An antibody Fv against a TUDOR domain protein

The binder covered a mostly acidic patch on the Hypervirulence associated protein TUDOR domain-containing protein, made of several short strands, their neighboring loops and the C-terminal tail. All structures and binding effects described here were computed, and none was measured.

Target sequence: MSQQSQPELQEGEKVAWKFGAGKAVGHVDHKLTEPTKVGSRTYKASEENPKYLVQSDKSGGKAAHNPDKLEKLED

Starting Fv: VH: EVQLVESGAEVKKPGSSVKVSCKASGGSVDDYFISWVRQAPGQGLEWMGGIIPIYDNTNYAQKFQGRVTITADRSTSTVYMELSGLRSEDTAVYYCARVDLRRSSPAFDLWGRGTLVTVSS VL: QSVLTQPPSASGTPGQRVTISCSGSSSIISSRNIYWYQQLPGTAPKLLIYRNDKRPSGVPDRFSGSKSGTSASLAISGLRSEDEADYYCATSAIPGRPPVFGGGTKLTVL

Structure prediction before any mutation:
Amino acid sequence: MSQQSQPELQEGEKVAWKFGAGKAVGHVDHKLTEPTKVGSRTYKASEENPKYLVQSDKSGGKAAHNPDKLEKLED
Amino acid sequence: EVQLVESGAEVKKPGSSVKVSCKASGGSVDDYFISWVRQAPGQGLEWMGGIIPIYDNTNYAQKFQGRVTITADRSTSTVYMELSGLRSEDTAVYYCARVDLRRSSPAFDLWGRGTLVTVSS
Amino acid sequence: QSVLTQPPSASGTPGQRVTISCSGSSSIISSRNIYWYQQLPGTAPKLLIYRNDKRPSGVPDRFSGSKSGTSASLAISGLRSEDEADYYCATSAIPGRPPVFGGGTKLTVL
Repeated sequence: MSQQSQPELQEGEKVAWKFGAGKAVGHVDHKLTEPTKVGSRTYKASEENPKYLVQSDKSGGKAAHNPDKLEKLED
Repeated sequence: EVQLVESGAEVKKPGSSVKVSCKASGGSVDDYFISWVRQAPGQGLEWMGGIIPIYDNTNYAQKFQGRVTITADRSTSTVYMELSGLRSEDTAVYYCARVDLRRSSPAFDLWGRGTLVTVSS
Repeated sequence: QSVLTQPPSASGTPGQRVTISCSGSSSIISSRNIYWYQQLPGTAPKLLIYRNDKRPSGVPDRFSGSKSGTSASLAISGLRSEDEADYYCATSAIPGRPPVFGGGTKLTVL
């Protein structure tokens, strides 16, 4: 709960998320606060419910995720 | 400590190709994004493309798409950049540079000393 | 893609403080981290500042970075003749997202 006032994920931060049967690792591209089309899919982000666009290091593929679906990885 | 060791200077004719190598001495290239950045005489830095060797994942600047090929030989910790259809404006110093993808601060934290490629008739 | 703009030159005298600006569209500067590279004459670039204001090990604390609004700045306090170099701002170097370099600023120490 107090994390709403914490520093948000920044561009370039290393993160992991669920992808298929396993995990993807990549970096944050940027925060989304409005409906955004990525490829053929539109992600319904808003100021109240932001998402983060992430890019897989392995494939280069992009997708948007809710903050609670992203695991910030330590350096 | 790790060093990026580039191949020696080259003089090429217009229309030919050049292949520059970048070897990671004292380390591996596997978990890094290895990029090529060039600098024409008196000019700024220009990113050309890069590769993540463990994934064979290549990325090219739009300007060089179709002319540049970046490959890796993981067994020798060496990355190669081949630029085809050379013209006089391709005369530049070609740097390889490393990004540590394990960090949340992806930046070029290690650079080779550069390879001068001169294209002249 | 948006361009990062730097003054082509800057100058100062030993001991002074100089700043080098890096400006761009708000979509680049406000949403992306800015990095600074120093290129001494005849040498490869060297990472000087990462993530706007952080110094790698070995970079003296007289080098500092900042970012505000649509502009980023590199400040050099206690200017020394050895600081005479080209300085480049840039965005992060993420695979699949091409980094953007500023045009560079030639710093002359008078």

Numbering is sequential along each chain; binder residues are marked VH or VL, and the others belong to the target. At the start, CDR-H2 lay against Asp57 and Lys58, while CDR-H3 reached Gly12, Glu13, Lys14, His27 and Asp75. The VL loops gathered around Glu11, with VL Arg97 also pairing with Asp29.

Design 1. The swap VH S104N, in CDR-H3, had no appreciable predicted effect on binding. VH Ser104 had rested on Glu13 and hydrogen-bonded to Asp75 and the Lys14 backbone. Asparagine kept all this, leaned on Lys14 and reached the Leu73 backbone as well. Either small polar residue apparently suited the site, and the starting design stayed in place.

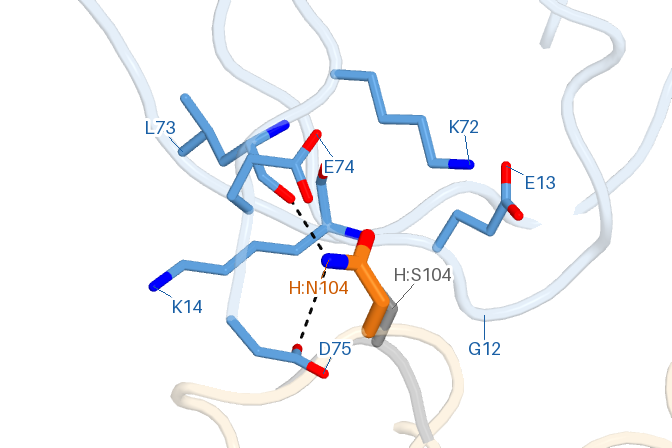
VH S104N near Glu13, Lys14, Leu73 and Asp75, with the old side chain gray, the new one orange and target residues blue. The close-ups each come from a single predicted structure, whose polar contacts are dashed; the description keeps to bonds found in a majority of the models.

Design 2. Once VH R102K in CDR-H3 and VL I94T in CDR-L3 were made, the binder was predicted to grip about as tightly as the best design so far. VH Arg102 had only grazed Lys14 and Asp75, whereas the lysine bonded to Lys14 through its backbone. VL Thr94 lay against His27, where the isoleucine had lain against Glu11. Backbone bonds appeared elsewhere, but one bond to Asp75 and one to Glu11 disappeared, perhaps balancing the gains. Neither swap was kept.

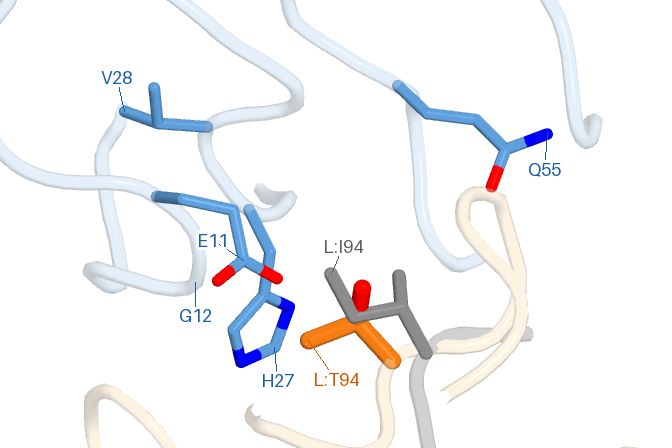
VL I94T with Glu11, Gly12, His27, Val28 and Gln55.

Design 3. With VH N57R in CDR-H2, the computed interface was better than that of the best design so far. The asparagine had offered a hydrogen bond to the Asp57 backbone. Arginine kept it, added bonds to Gln55 and the Ser56 backbone, and lay along Ser59 and Gly60. No salt bridge appeared, so the benefit probably came from a long side chain able to donate hydrogen bonds across this turn. The swap was carried forward.

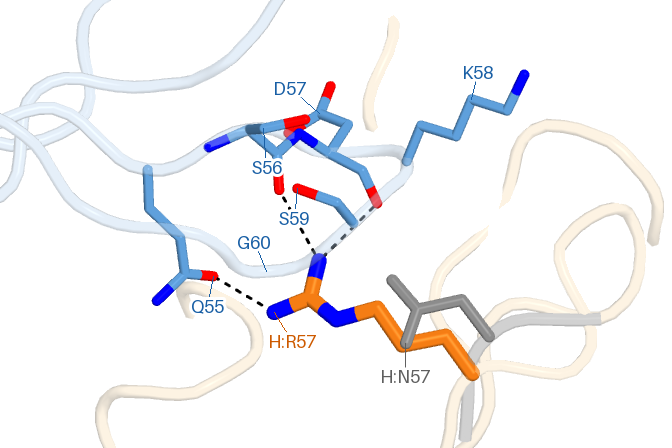
VH N57R beside the target stretch from Gln55 to Gly60.

Design 4. When VH R102E and VH S104K were introduced into CDR-H3, the modelled complex was far weaker. VH Glu102 turned a glancing contact into a salt bridge with Lys14. VH Lys104, however, lost the serine's contacts with Glu13 and the Lys14 backbone, and although it still held Asp75, it brought its positive charge close to Lys72. Repulsion and lost contacts plausibly outweighed the new salt bridge, though the swaps were not tested separately. Both were dropped.

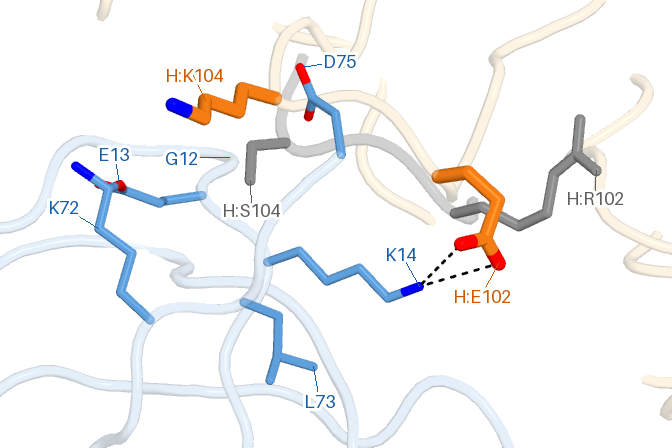
VH S104K and VH R102E with Glu13, Lys14, Lys72 and Asp75.

Design 5. VH R103Q and VH S104H in CDR-H3, together with VL R97Y in CDR-L3, were predicted to be unfavorable. VH Gln103 kept the backbone bond to His27 but no longer rested on Asp75. VH His104 spread onto Lys72 and Leu73, yet also let go of Asp75. VL Tyr97 still lay on Asp29, without the arginine's salt bridge or its bond to that residue's backbone. Loosening the hold on both acidic residues was a reasonable explanation, but no single swap could be blamed. Design 3 remained the best design so far.

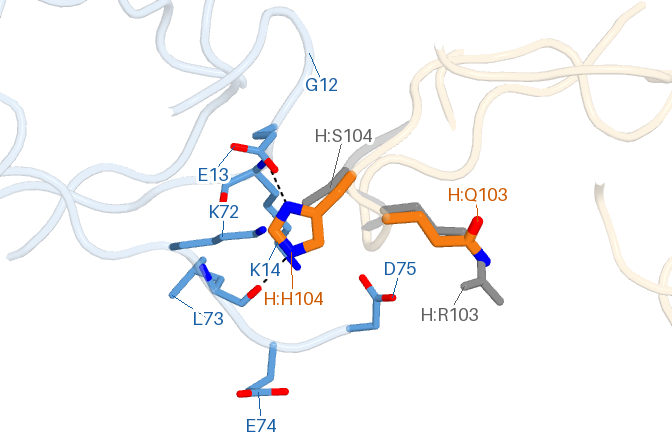
VH S104H and VH R103Q with Glu13, Lys14, Lys72, Leu73 and Asp75.

Design 6. Once VL N33S was made in CDR-L1, the expected grip was about the same as before. The asparagine had held Glu11 through both its backbone and its side chain, while the shorter serine kept only the bond from its backbone. The side-chain bond therefore seemed to contribute little, and the swap was not adopted.

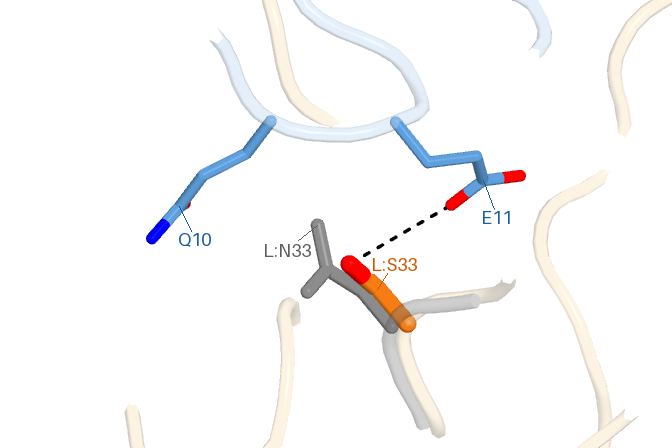
VL N33S next to Gln10 and Glu11.

Design 7. For VL S31A, also in CDR-L1, the predicted interface was about equal to that of the best design so far. The serine had just brushed Glu11 and His30, and alanine brushed only Glu11. At this edge of the interface the hydroxyl had no steady partner to lose. The serine stayed.

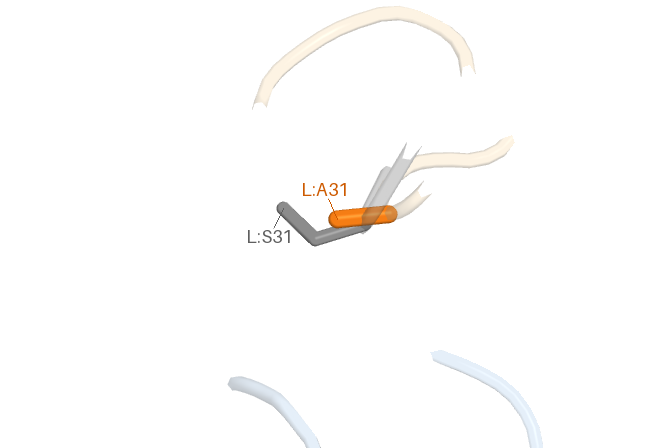
VL S31A, with no target residue near enough to be drawn.

Design 8. When VH R103P in CDR-H3 and VL R32Y in CDR-L1 were introduced, the modelled complex was essentially no different in strength. VH Pro103 still rested on Asp75 but lost the backbone bond to His27, as might be expected of a residue with no amide hydrogen. VL Tyr32 traded the arginine's salt bridge with Glu11 for ring contacts with Glu11 and His30. The added packing may have offset the lost polar bonds. Neither swap was retained from this design.

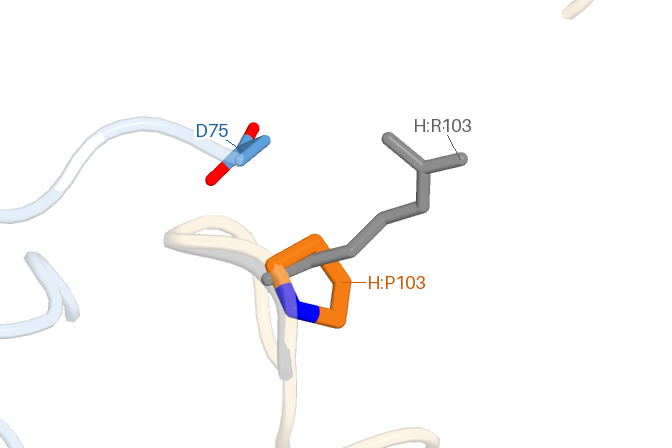
VH R103P beside Asp75.

Design 9. VH L101N in CDR-H3, combined with VL I28Y and VL R32Y in CDR-L1, was predicted to be favorable. VH Leu101 had leaned on His27 and bonded to it through the backbone. Asparagine gave up the packing but kept that bond, added another from its backbone to Lys14, and used its side chain to hydrogen-bond to Asp57, a good chemical match for an amide. VL Tyr32 again exchanged the salt bridge for packing on Glu11 and His30, this time also bonding to Asp29. VL position 28 had no steady target contact with either residue. This design alone could not apportion the credit, and all three swaps went forward.

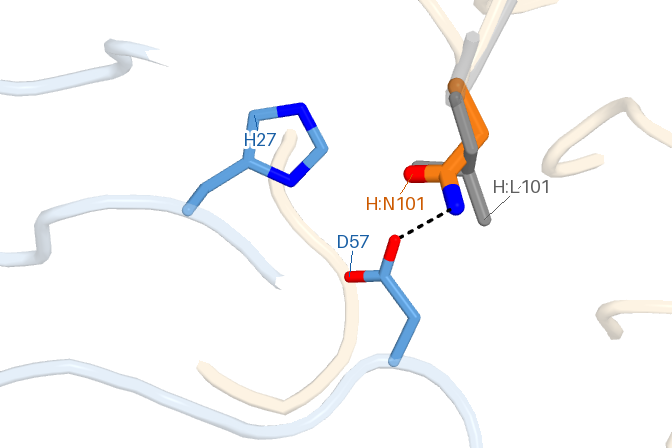
VH L101N with His27 and Asp57.

Design 10. Once VH V99A in CDR-H3 and VL S31G in CDR-L1 were made, the binder was predicted to grip more tightly than the best design so far. Neither valine nor alanine at VH position 99 touched the target steadily. VL Ser31 had by now come to rest on His30, whereas glycine merely skimmed Glu11. Nearby, VH Ser105 gained a backbone-to-backbone bond with Gly12 as VH Pro106 moved off it. Smaller residues may have let the loops settle differently, but that shift had also appeared in designs 1 and 2 without benefit, so the contacts did not really explain the gain. Both swaps were kept.

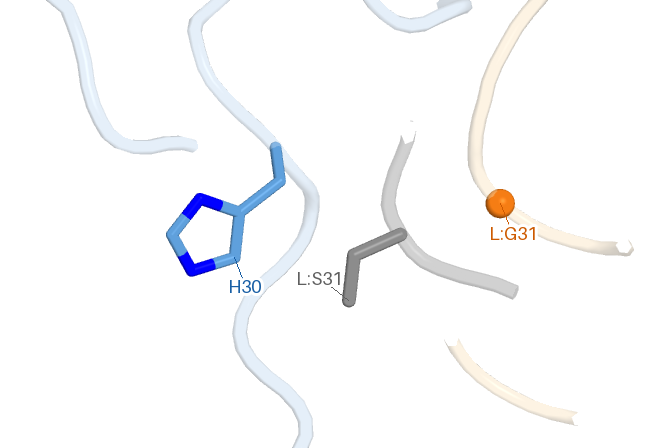
VL S31G near His30.

Design 11. With VH N101L, which restored the original CDR-H3 leucine, the computed interface was worse than that of the best design so far. Leucine packed against His27 again, but the asparagine's bonds to Asp57 and Lys14 were gone. Neighboring residues picked up contacts, including a salt bridge from VH Arg103 to Asp75, without making up the difference. This lone swap showed that the predictions preferred asparagine here, probably because leucine cannot hydrogen-bond to Asp57. The asparagine stayed.

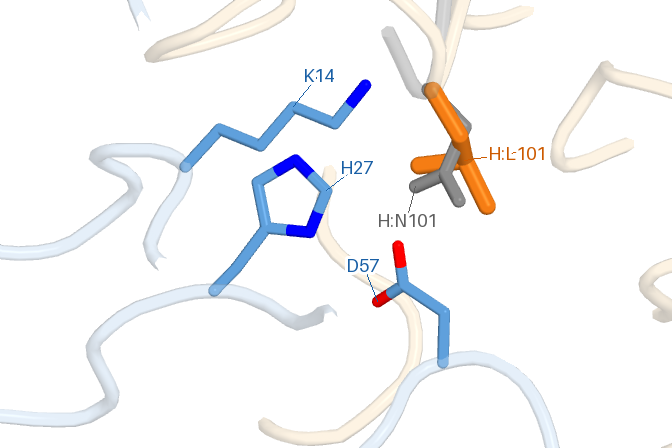
VH N101L with Lys14, His27 and Asp57.

Design 12. When VH R102N and VH R103E in CDR-H3 were introduced with VL Y32S in CDR-L1, the predicted complex was far weaker. Beforehand, VH Arg102 had lain loosely by Lys14 and Asp75, VH Arg103 had bonded to His27 through its backbone, and VL Tyr32 had covered Glu11 and His30. Afterwards the binder could not be placed reliably, so there were no new contacts to interpret. Removing two positive charges and adding a negative one may have suited this acidic surface poorly, and the loss of the aromatic ring may have contributed. All three swaps were discarded.

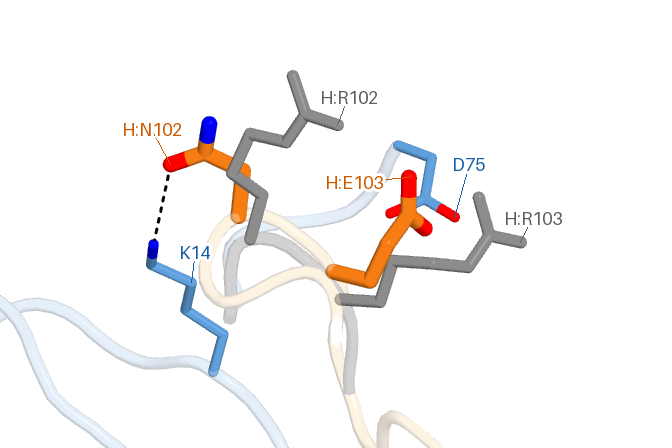
VH R103E and VH R102N with Lys14 and Asp75.

Design 13. VH N101D in CDR-H3, paired with VL I94V in CDR-L3, was predicted to be unfavorable. VH Asp101 formed a salt bridge with Lys14 and touched His27, but it placed a negative charge beside Asp57, to which the asparagine had donated a hydrogen bond. VH Arg57 also lost Gln55 and Gly60, and VH Arg103 lost its bond to His27. VL Val94 rested on His27 just as the isoleucine had, which made repulsion at VH position 101 the likelier cause, though it was not isolated. Design 10 remained the best design so far.

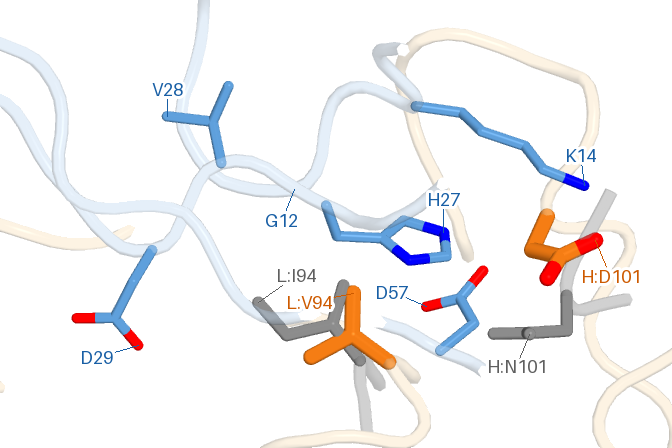
VH N101D and VL I94V with Lys14, His27, Asp29 and Asp57.

Design 14. Once VH D56G was made in CDR-H2, the binder was expected to hold on about as tightly as the best design so far. Neither residue made steady contact with the target. The neighboring VH Arg57 lost its bond to the Ser56 backbone, apparently at little cost. The swap was not taken up.

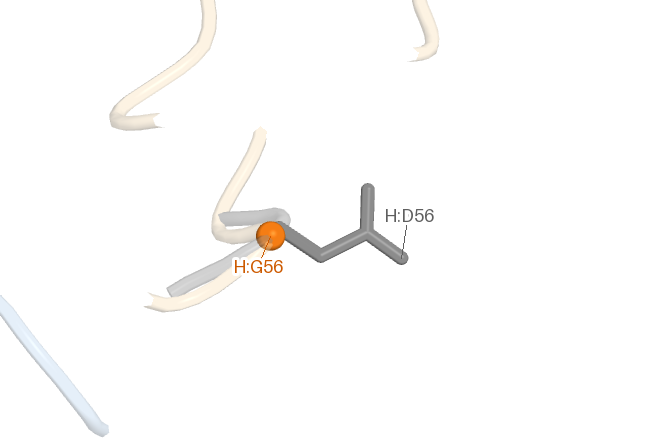
VH D56G, with no target residue within drawing range.

Design 15. For VL Y32R, which returned the original arginine to CDR-L1, the predicted interface was about equal to that of the best design so far. Tyrosine had packed against Glu11 and His30; arginine left His30 but stayed on Glu11 and formed a salt bridge with it. The two ways of covering Glu11 seemed interchangeable, suggesting that the tyrosine had not driven the gain in design 9. The tyrosine stayed.

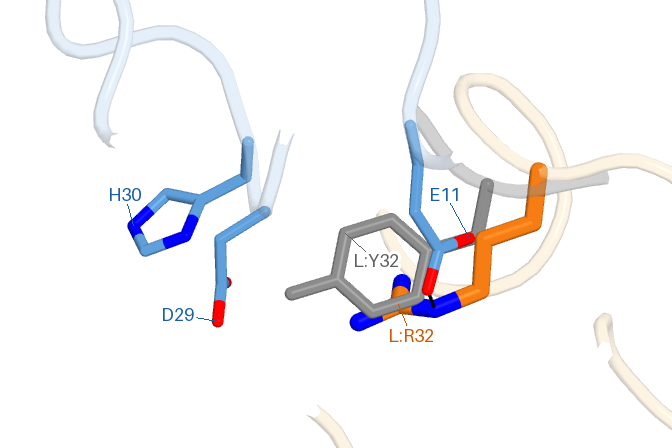
VL Y32R with Glu11, Asp29 and His30.

The best overall was design 10, carrying VH N57R, V99A and L101N with VL I28Y, S31G and R32Y. It was predicted to bind far better than the starting Fv, although confidence in its modelled interface was only moderate.

Final Fv: VH: EVQLVESGAEVKKPGSSVKVSCKASGGSVDDYFISWVRQAPGQGLEWMGGIIPIYDRTNYAQKFQGRVTITADRSTSTVYMELSGLRSEDTAVYYCARADNRRSSPAFDLWGRGTLVTVSS VL: QSVLTQPPSASGTPGQRVTISCSGSSSYISGYNIYWYQQLPGTAPKLLIYRNDKRPSGVPDRFSGSKSGTSASLAISGLRSEDEADYYCATSAIPGRPPVFGGGTKLTVL

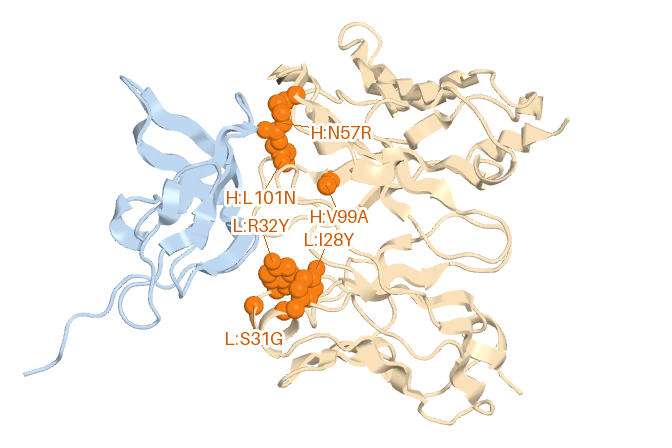
The whole final complex, with the target pale blue, the binder pale orange and the side chains that differ from the start as orange spheres.

For this target, the predictions most clearly favored hydrogen-bond donors around Asp57: a long arginine at VH 57 spanning Gln55 to Gly60, and a neutral asparagine at VH 101, with VH Ile52 and VH Tyr55 packing alongside. CDR-H3 held Gly12, Lys14, His27 and Asp75 largely through its backbone, and a small polar residue, serine or asparagine, suited VH 104. On the VL side, the favored arrangement had arginine at VL 97 bridging Glu11 and Asp29, either tyrosine or arginine at VL 32 over Glu11, and VL Asn33 and VL Ser92 bonding to that same glutamate. Small residues at VH 99 and VL 31 were favored as a pair, for reasons that remained unclear.

The predictions argued against leucine at VH 101. Less certainly, since these swaps came in combinations, they also disfavored an acid at VH 101 beside Asp57, lysine or histidine at VH 104 near Lys72, losing VL Arg97, and replacing the CDR-H3 arginines with acidic residues. New salt bridges to Lys14 did not rescue designs that also brought like charges together.